# Antibody Fv variants against a bacterial acylphosphatase

Target acylphosphatase: MKEYEIKVCGRVQGVWFRKFTKEKAKETGIKGWVKNLPDGNVLVIAQAEKTDLDTFIDYLKVGPPMARVDKIFTSENNVLSDFDNFSIKY

Starting Fv, with heavy and light chains each numbered sequentially: VH: EVQLVESGGGLVQPGGSLRLSCAASGYNLNNDIINWVRQAPGKGLEWVGDILFGMGLTNYNQNFKDRFTISRDKSKNTAYLQMNSLRAEDTAVYYCARLTASPSDDPMLGYWGQGTLVTVSS VL: DIQMTQSPSSLSASVGDRVTITCRASESISDNLKNFFNWFQQKPGKAPKLLIYSASKLQSGVPSRFSGSGSGTDFTLTISSLQPEDFATYYCHQRDDDYGAFGQGTKVEIK

Structure prediction before any mutation:
């Protein structure tokens, strides 16, 4: 069980990225949340086994049809948060 | 060339229901967002909601969320607007419009149907 | 939800005039969301026609007398020399992930 902080950069706001992320989290068993950042990027906190996190990140690299994902930055958090679902934060 | 055709408009009594269709020809909608936009007589444009056609994910103008439902049928390449509990103020021309983009192209809301008239009157 | 307020609500102008229409957003629109800022022209009985997308990009087939500019909360549509076919109602439009909005429209009439 690991927890990643994932920053997704590109044309990723206004393109349904947060709803896409939530659907893919449900499909891969990810807990955490996603939100839009003021700088135009998207921030994801994702908790799962590493193999599921790797699959989830692969989905984020593609994104929904209207998105252009230019870069993804991932870092591992030292302490696991207590999540019971995956949610969209505002 | 892409063509969007709305249908299903007509006269309906207050409290009634109506389902509008937005069918595309010459193009597969799977990668597009279909918008519903309405215009009451003599008034401006009002966004009703949209659907990411391939995944079926929807957004709504909150003024309509409890009464209107957007859906689609991929096999018919068609989006739908289900309108319930209709009121006189829902009288409008209803348009569907296709928002297109790709990773390399900017988004364009450039393809509109001709609209279908809904009249809510007793 | 972002509200779009156009100014003026209506105007009268002559052929050849320079016309400026403004659209003010209730919240600042980030540079990323400018890609989803549009201007439309609508004539009576017709569907809206896209003029400007991504705030400043001219749609194919639209005359070069139309231009768009702006950032943050303030966006402008300019018609450099008004032509007879330009008498119409103009709408700004913006969307994000969850919501889209049109301005209330600006009617351009013959003086």
């Amino acid at each position: 069980m690991k927890e990643y902080e994932i920053k997704v950069c590109g044309r990723v706001q206004g393109v349904w990225f947060r709803k896409f992320t939530k659907e893919k989290a449900k499909e891969t068993g990810i807990k955490g949340w996603v939100k839009n950042l003021p700088d135009g990027n998207v921030l994801v906190i994702a908790q799962a086994e590493k193999t599921d996190l790797d699959t989830f990140i692969d989905y984020l690299k593609v994104g929904p049809p209207m998105a252009r994902v230019d870069k993804i930055f991932t870092s591992e958090n030292n302490v696991l948060s207590d999540f019971d679902n995956f949610s969209i934060k505002y | 060339e892409v063509q969007l055709v709305e249908s299903g408009g007509g006269l309906v009594q207050p409290g009634g229901s109506l389902r509008l269709s937005c069918a595309a020809s010459g193009y597969n909608l799977n990668n597009d967002i279909i918008n519903w936009v309405r215009q009451a007589p003599g008034k401006g444009l009002e966004w009703v909601g949209d659907i990411l056609f391939g995944m079926g994910l929807t957004n709504y103008n909150q003024n309509f969320k409890d009464r209107f439902t957007i859906s689609r049928d991929k096999s018919k390449n068609t989006a739908y607007l289900q309108m319930n509990s209709l009121r006189a103020e829902d009288t409008a021309v209803y348009y569907c419009a296709r928002l297109t983009a790709s990773p390399s192209d900017d988004p364009m809301l450039g393809y509109w149907g001709q609209g279908t008239l809904v009249t809510v009157s007793s | 939800d972002i509200q779009m307020t156009q100014s003026p609500s209506s105007l009268s102008a002559s052929v050849g005039d320079r016309v400026t229409i403004t659209c003010r957003a209730s919240e600042s629109i980030s540079d990323n969301l400018k890609n989803f800022f549009n201007w439309f022209q609508q004539k009576p009985g017709k569907a809206p026609k896209l003029l400007i997308y991504s705030a400043s990009k001219l749609q194919s087939g639209v005359p070069s007398r139309f231009s768009g500019s702006g950032s943050g909360t303030d966006f402008t549509l300019t018609i450099s020399s008004l032509q007879p076919e330009d008498f119409a109602t103009y709408y700004c439009h913006q969307r994000d992930d969850d919501y889209g909005a049109f301005g209330q429209g600006t009617k351009v009439e013959i003086k």

All structures and binding changes here are computational predictions, not measurements.

## CDR-L3 and CDR-H2 around target W16

What is modeled in this variant is light R95Y, and it appears to impair binding severely. The original arginine, in CDR-L3, only grazes target G14 and W16. With tyrosine, no reliable pose emerges, so contacts cannot explain the loss.

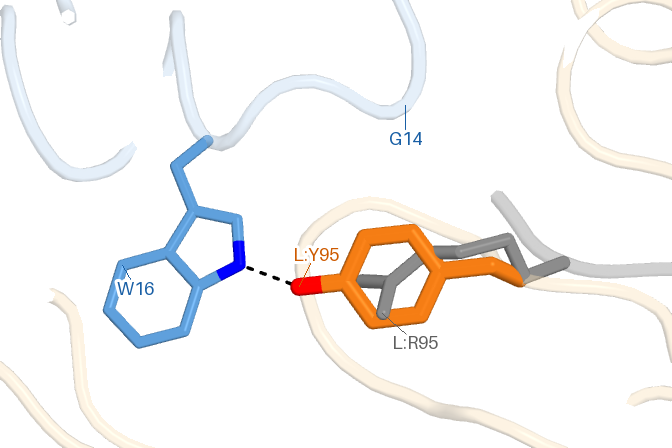
Light R95Y near target G14 and W16, with the old side chain gray, the new one orange and target residues blue. Dashes in these pictures mark polar contacts in a single prediction; the text follows the consensus of the predictions, so the two can differ.

Here heavy L57D lowers predicted binding sharply. The CDR-H2 leucine rests against target W16 and the helix residues K19 and E23, while the aspartate variant has no dependable pose. Replacing a hydrophobic surface with a negative charge near E23 is a plausible cause. Leucine stays.

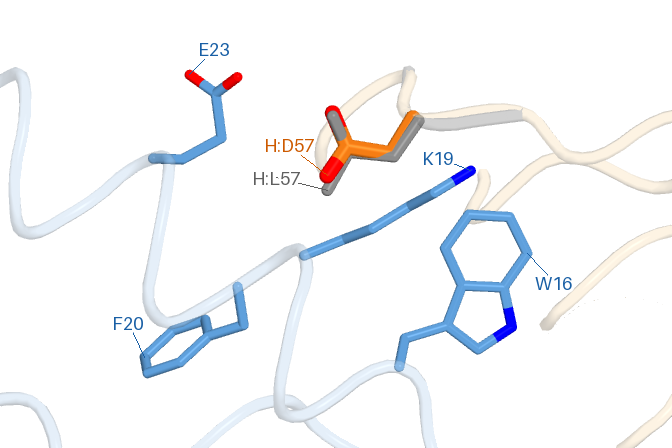
Heavy L57D, overlaid on the earlier pose, with target W16, K19, F20 and E23.

The binder bearing light R95Q is expected to stick about as well as the running best, still the starting design. Glutamine makes no lasting target contact. Hydrogen bonds also disappear from light N32 to the target G40 backbone and from light D97 to the G14 and V15 backbone. The arginine's charge seems dispensable, but the mutation is not kept.

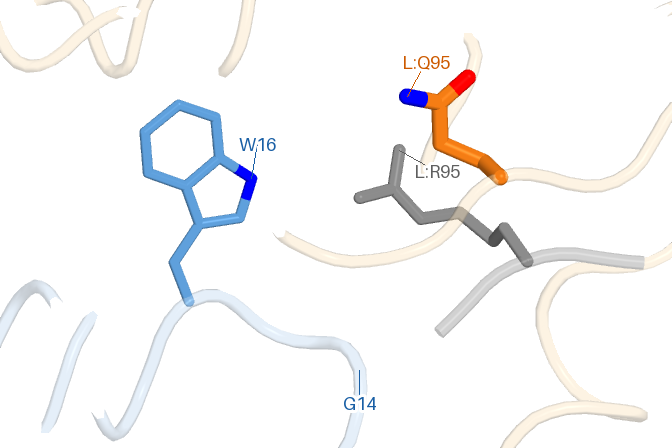
Light R95Q with target G14 and W16.

## CDR-H3 and target M66

The next variant, heavy A101L, appears to enhance binding in the model and becomes the running best. Both side chains lean on target M66, and the larger leucine probably covers this hydrophobic loop residue more fully. Heavy D105 also gains a salt bridge to target R68, while light N32 and D97 lose hydrogen bonds to the target G40 backbone and N36, respectively.

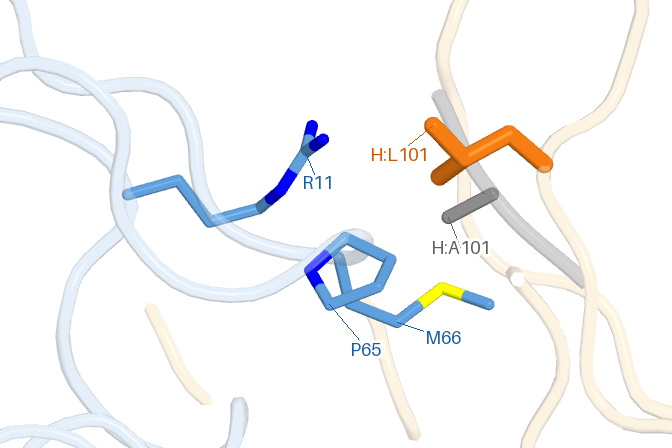
Heavy A101L with target R11, P65 and M66.

Here heavy M108I keeps predicted binding roughly steady. Neither side chain consistently reaches the target, so the exchange probably has little to act on. Methionine is retained.

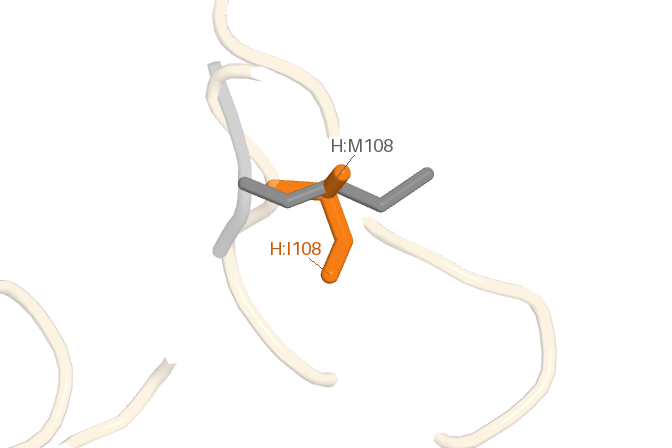
Heavy M108I, with no target residue close enough to draw.

## CDR-H2 and the light-chain loops

The binder bearing heavy I51Y and L52F with light L33E and R95T is predicted to stick far worse than the running best. The pose shifts. Heavy F52 keeps leucine's contact with target W16 but loses P65, as does heavy N31. Heavy Y51 and light T95 give up faint contacts with W16, and light E33 brushes target Y90 instead of G14. Extra bulk in CDR-H2 may unseat the binder, but no mutation can be singled out.

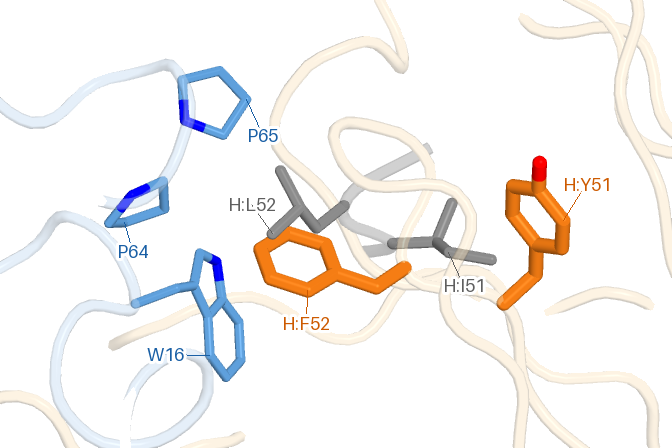
Heavy L52F and I51Y with target W16, P64 and P65.

Modeled next are heavy M55F, light L33G and light R95Y, which together appear to impair binding greatly. Heavy M55 lies against target F20 and E23, whereas the two light residues make only glancing contacts. The variant yields no trustworthy pose. Since R95Y has a similar effect alone, this says little about its companions.

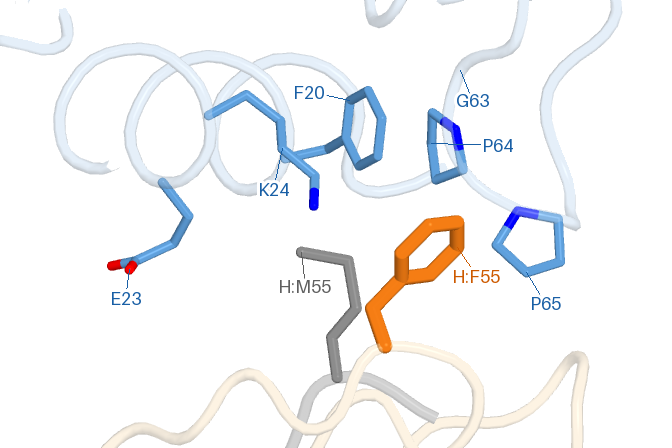
Heavy M55F with target F20, E23, K24, G63, P64 and P65.

Here heavy N59Y with light N32S and R95W lowers predicted binding. Heavy Y59 still touches target W16 but replaces asparagine's hydrogen bond to K19 with simple packing. Light S32 remains marginal, while light W95 settles against target G14 and W16. Heavy L57 loses W16, and light D97 loses its bonds to the G14 and V15 backbone. The rings may crowd this region, though their effects are not separable. None of these variants is carried forward.

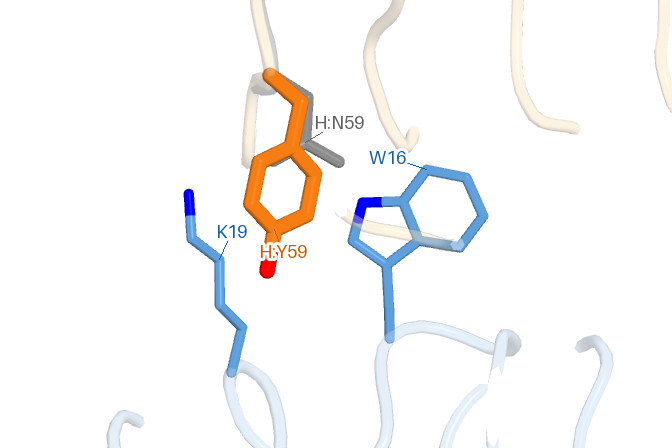
Heavy N59Y with target W16 and K19.

## CDR-H1 beside target W16

The binder bearing heavy I33A is expected to stick better than the running best, and replaces it. Alanine still touches target W16. Heavy L99 now reaches that tryptophan too, and heavy L57 adds a backbone hydrogen bond to it and a contact with target F20. Heavy L52, M55 and N59 lose contact with target P65, E23 and W16, respectively. The smaller side chain probably lets W16 settle more comfortably among the heavy-chain loops.

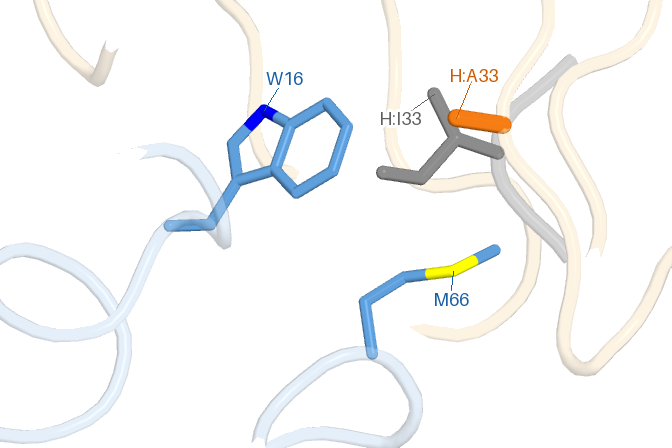
Heavy I33A with target W16 and M66.

## CDR-L1 and the acidic residues of CDR-L3

What is modeled in this case is light K34R, and it appears to leave binding essentially unaffected. Neither basic side chain engages the target steadily, and heavy P107 slips off target R11. The mutation is not adopted here.

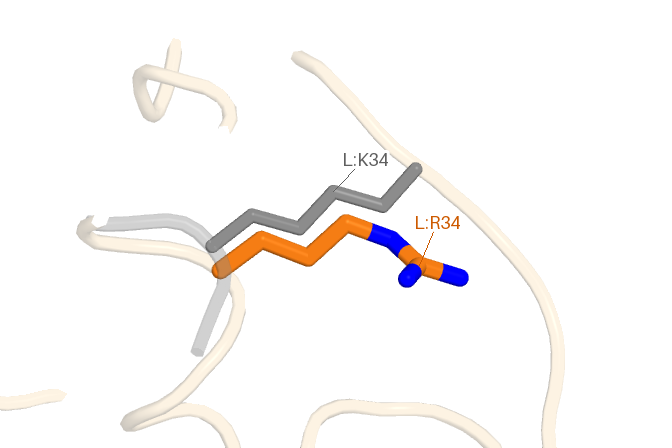
Light K34R, with no target residue near enough to show.

Here heavy L99V with light D97G and D98S lowers predicted binding steeply and is discarded. Light D97 hydrogen-bonds to the backbone of target G14, V15 and W16 and to N36, and forms a salt bridge with R18. Glycine merely skims G14. Light S98 reduces another R18 salt bridge to a hydrogen bond, and heavy V99 keeps target M66 but loses W16. A carboxylate suits backbone NH groups beside an arginine, so losing D97 is a likely cause, although it is not tested alone.

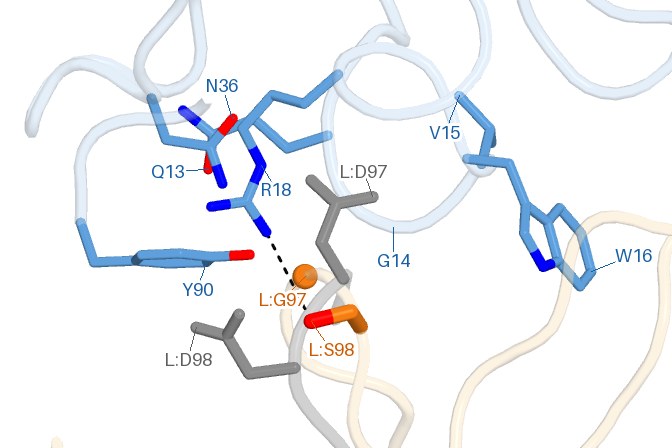
Light D97G and D98S with target Q13, G14, V15, W16, R18, N36 and Y90.

## The target helix and R11

The binder bearing heavy G54S, L57F and P107I with light N32G is predicted to stick better, and becomes the running best. Heavy F57 spans target W16, K19 and F20 and adds E23, though leucine's backbone hydrogen bond to W16 is gone. Heavy I107 keeps target R11 and adds M66, while heavy S54 just reaches target P65. Light G32 gives up asparagine's contacts with target G10, R11 and R68, and heavy D105 regains its salt bridge to R68. Broader hydrophobic coverage may explain the gain, but the credit belongs to the group.

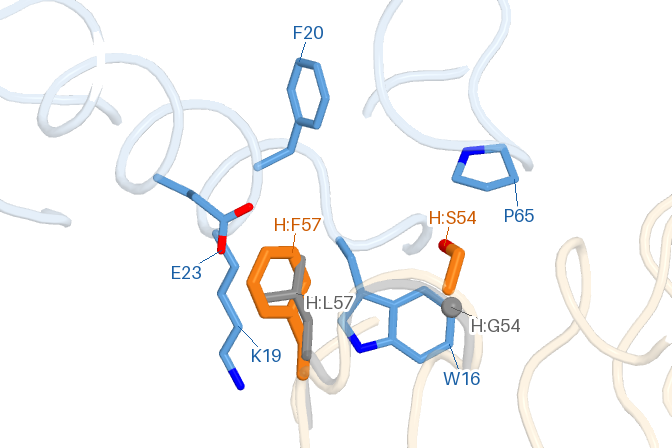
Heavy L57F and G54S with target W16, K19, F20, E23 and P65.

## CDR-L1 and the heavy-chain loops

The modeled variant light D31S appears to leave binding much the same. Aspartate has no stable target contact, and serine only brushes target P38 and D39. Removing a negative charge near D39 seems insufficient by itself, and the running best stands.

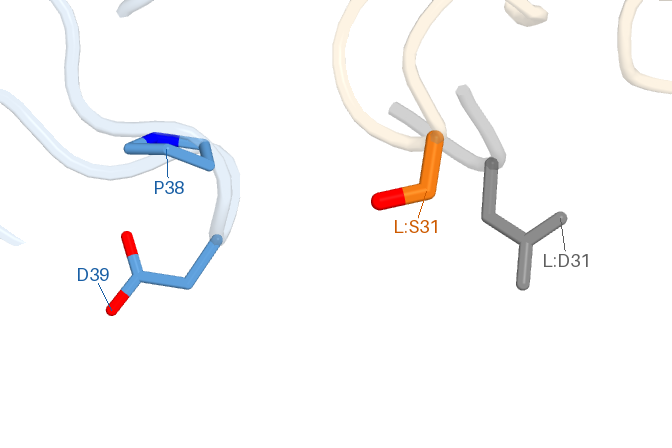
Light D31S with target P38 and D39.

Here heavy A33I, a reversion, lowers predicted binding greatly. Isoleucine touches target M66 as well as W16, heavy D50 regains W16, and light D98 regains its salt bridge to target R18. Heavy L99, however, loses W16. Both directions of this exchange favor alanine, suggesting that room around the tryptophan matters more than added contacts. Alanine stays.

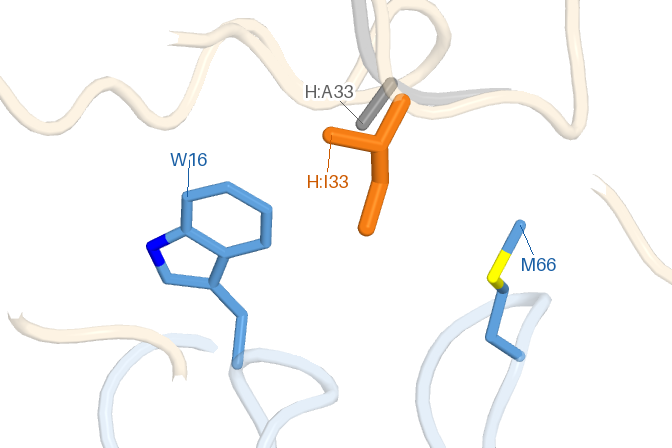
Heavy A33I with target W16 and M66.

The binder bearing light D31S, K34R and R95W is expected to stick better than the running best, and takes its place. Positions 31 and 34, previously disengaged, now meet the target. Light S31 hydrogen-bonds to target Q13 and the backbone of L37, P38 and G40. Light R34 lies along target R11 and bonds to the Q13 backbone, and light G32 adds a backbone-to-backbone bond with P38. Light W95 rests on target G14, replacing arginine's hydrogen bond there. D31S and K34R are each neutral alone, and R95W appears earlier in a weaker variant, so the benefit probably depends on the combination or its surroundings.

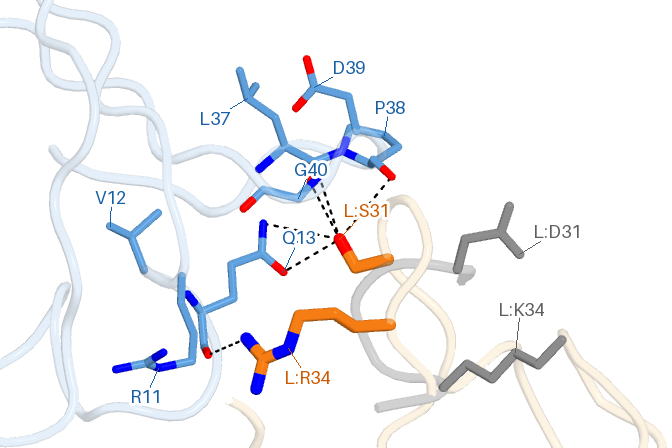
Light D31S and K34R, with the old binder overlaid on the new pose, beside target R11, V12, Q13, L37, P38, D39 and G40.

Modeled in this case are heavy L52R, heavy N59W and light R34Q, which appear to impair binding severely and are not kept. Heavy R52 retains target W16 and adds M66, but brings a charge to a hydrophobic patch. Heavy W59 touches target K19 without asparagine's hydrogen bond. Light Q34 lets go of target R11 and Q13, and light S31 loses its bonds to Q13, L37 and P38. New contacts from light S30 and L33 apparently fail to compensate. Any of the mutations could contribute.

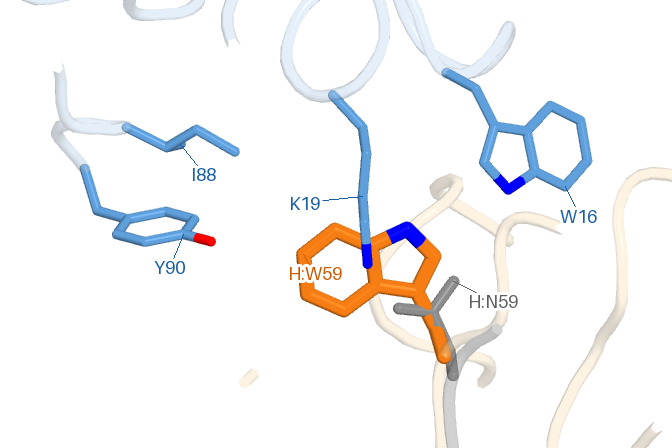
Heavy N59W with target W16, K19, I88 and Y90.

## The whole interface

The best design overall carries heavy I33A, G54S, L57F, A101L and P107I with light D31S, N32G, K34R and R95W. Its interface is modeled with confidence, and its predicted binding is far better than that of the starting design.

Final Fv: VH: EVQLVESGGGLVQPGGSLRLSCAASGYNLNNDAINWVRQAPGKGLEWVGDILFSMGFTNYNQNFKDRFTISRDKSKNTAYLQMNSLRAEDTAVYYCARLTLSPSDDIMLGYWGQGTLVTVSS VL: DIQMTQSPSSLSASVGDRVTITCRASESISSGLRNFFNWFQQKPGKAPKLLIYSASKLQSGVPSRFSGSGSGTDFTLTISSLQPEDFATYYCHQWDDDYGAFGQGTKVEIK

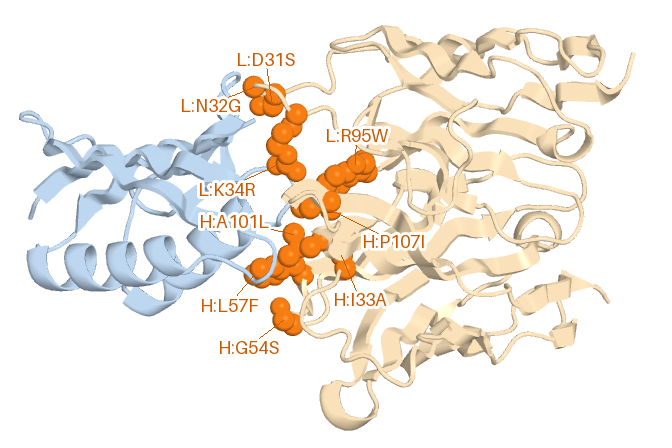
The final complex, with the target pale blue, the binder pale orange and side chains that differ from the start as orange spheres.

The predictions favor a roomy hydrophobic cradle for target W16, with a small residue at heavy 33 and larger ones at heavy 52, 57 and 99. Heavy M55 and F57 extend this surface along the target helix, while heavy L101 and I107 cover target M66. Alanine at heavy 33 and leucine at heavy 101 have the most direct support, since each improves predicted binding alone.

Around this core, the favored design is polar. Light D97 meets the target G14–W16 backbone and R18, heavy D105 pairs with target R11 and R68, and heavy N59 hydrogen-bonds to target K19. Light S31, G32 and R34, accompanied by W95, engage the target loop at Q13 and the L37–G40 stretch.

The predictions argue against isoleucine at heavy 33, aspartate at heavy 57 and tyrosine at light 95. Removing the CDR-L3 aspartates, replacing heavy L52 or putting a ring at heavy 59 also looks unfavorable, though that evidence comes only from combined mutations.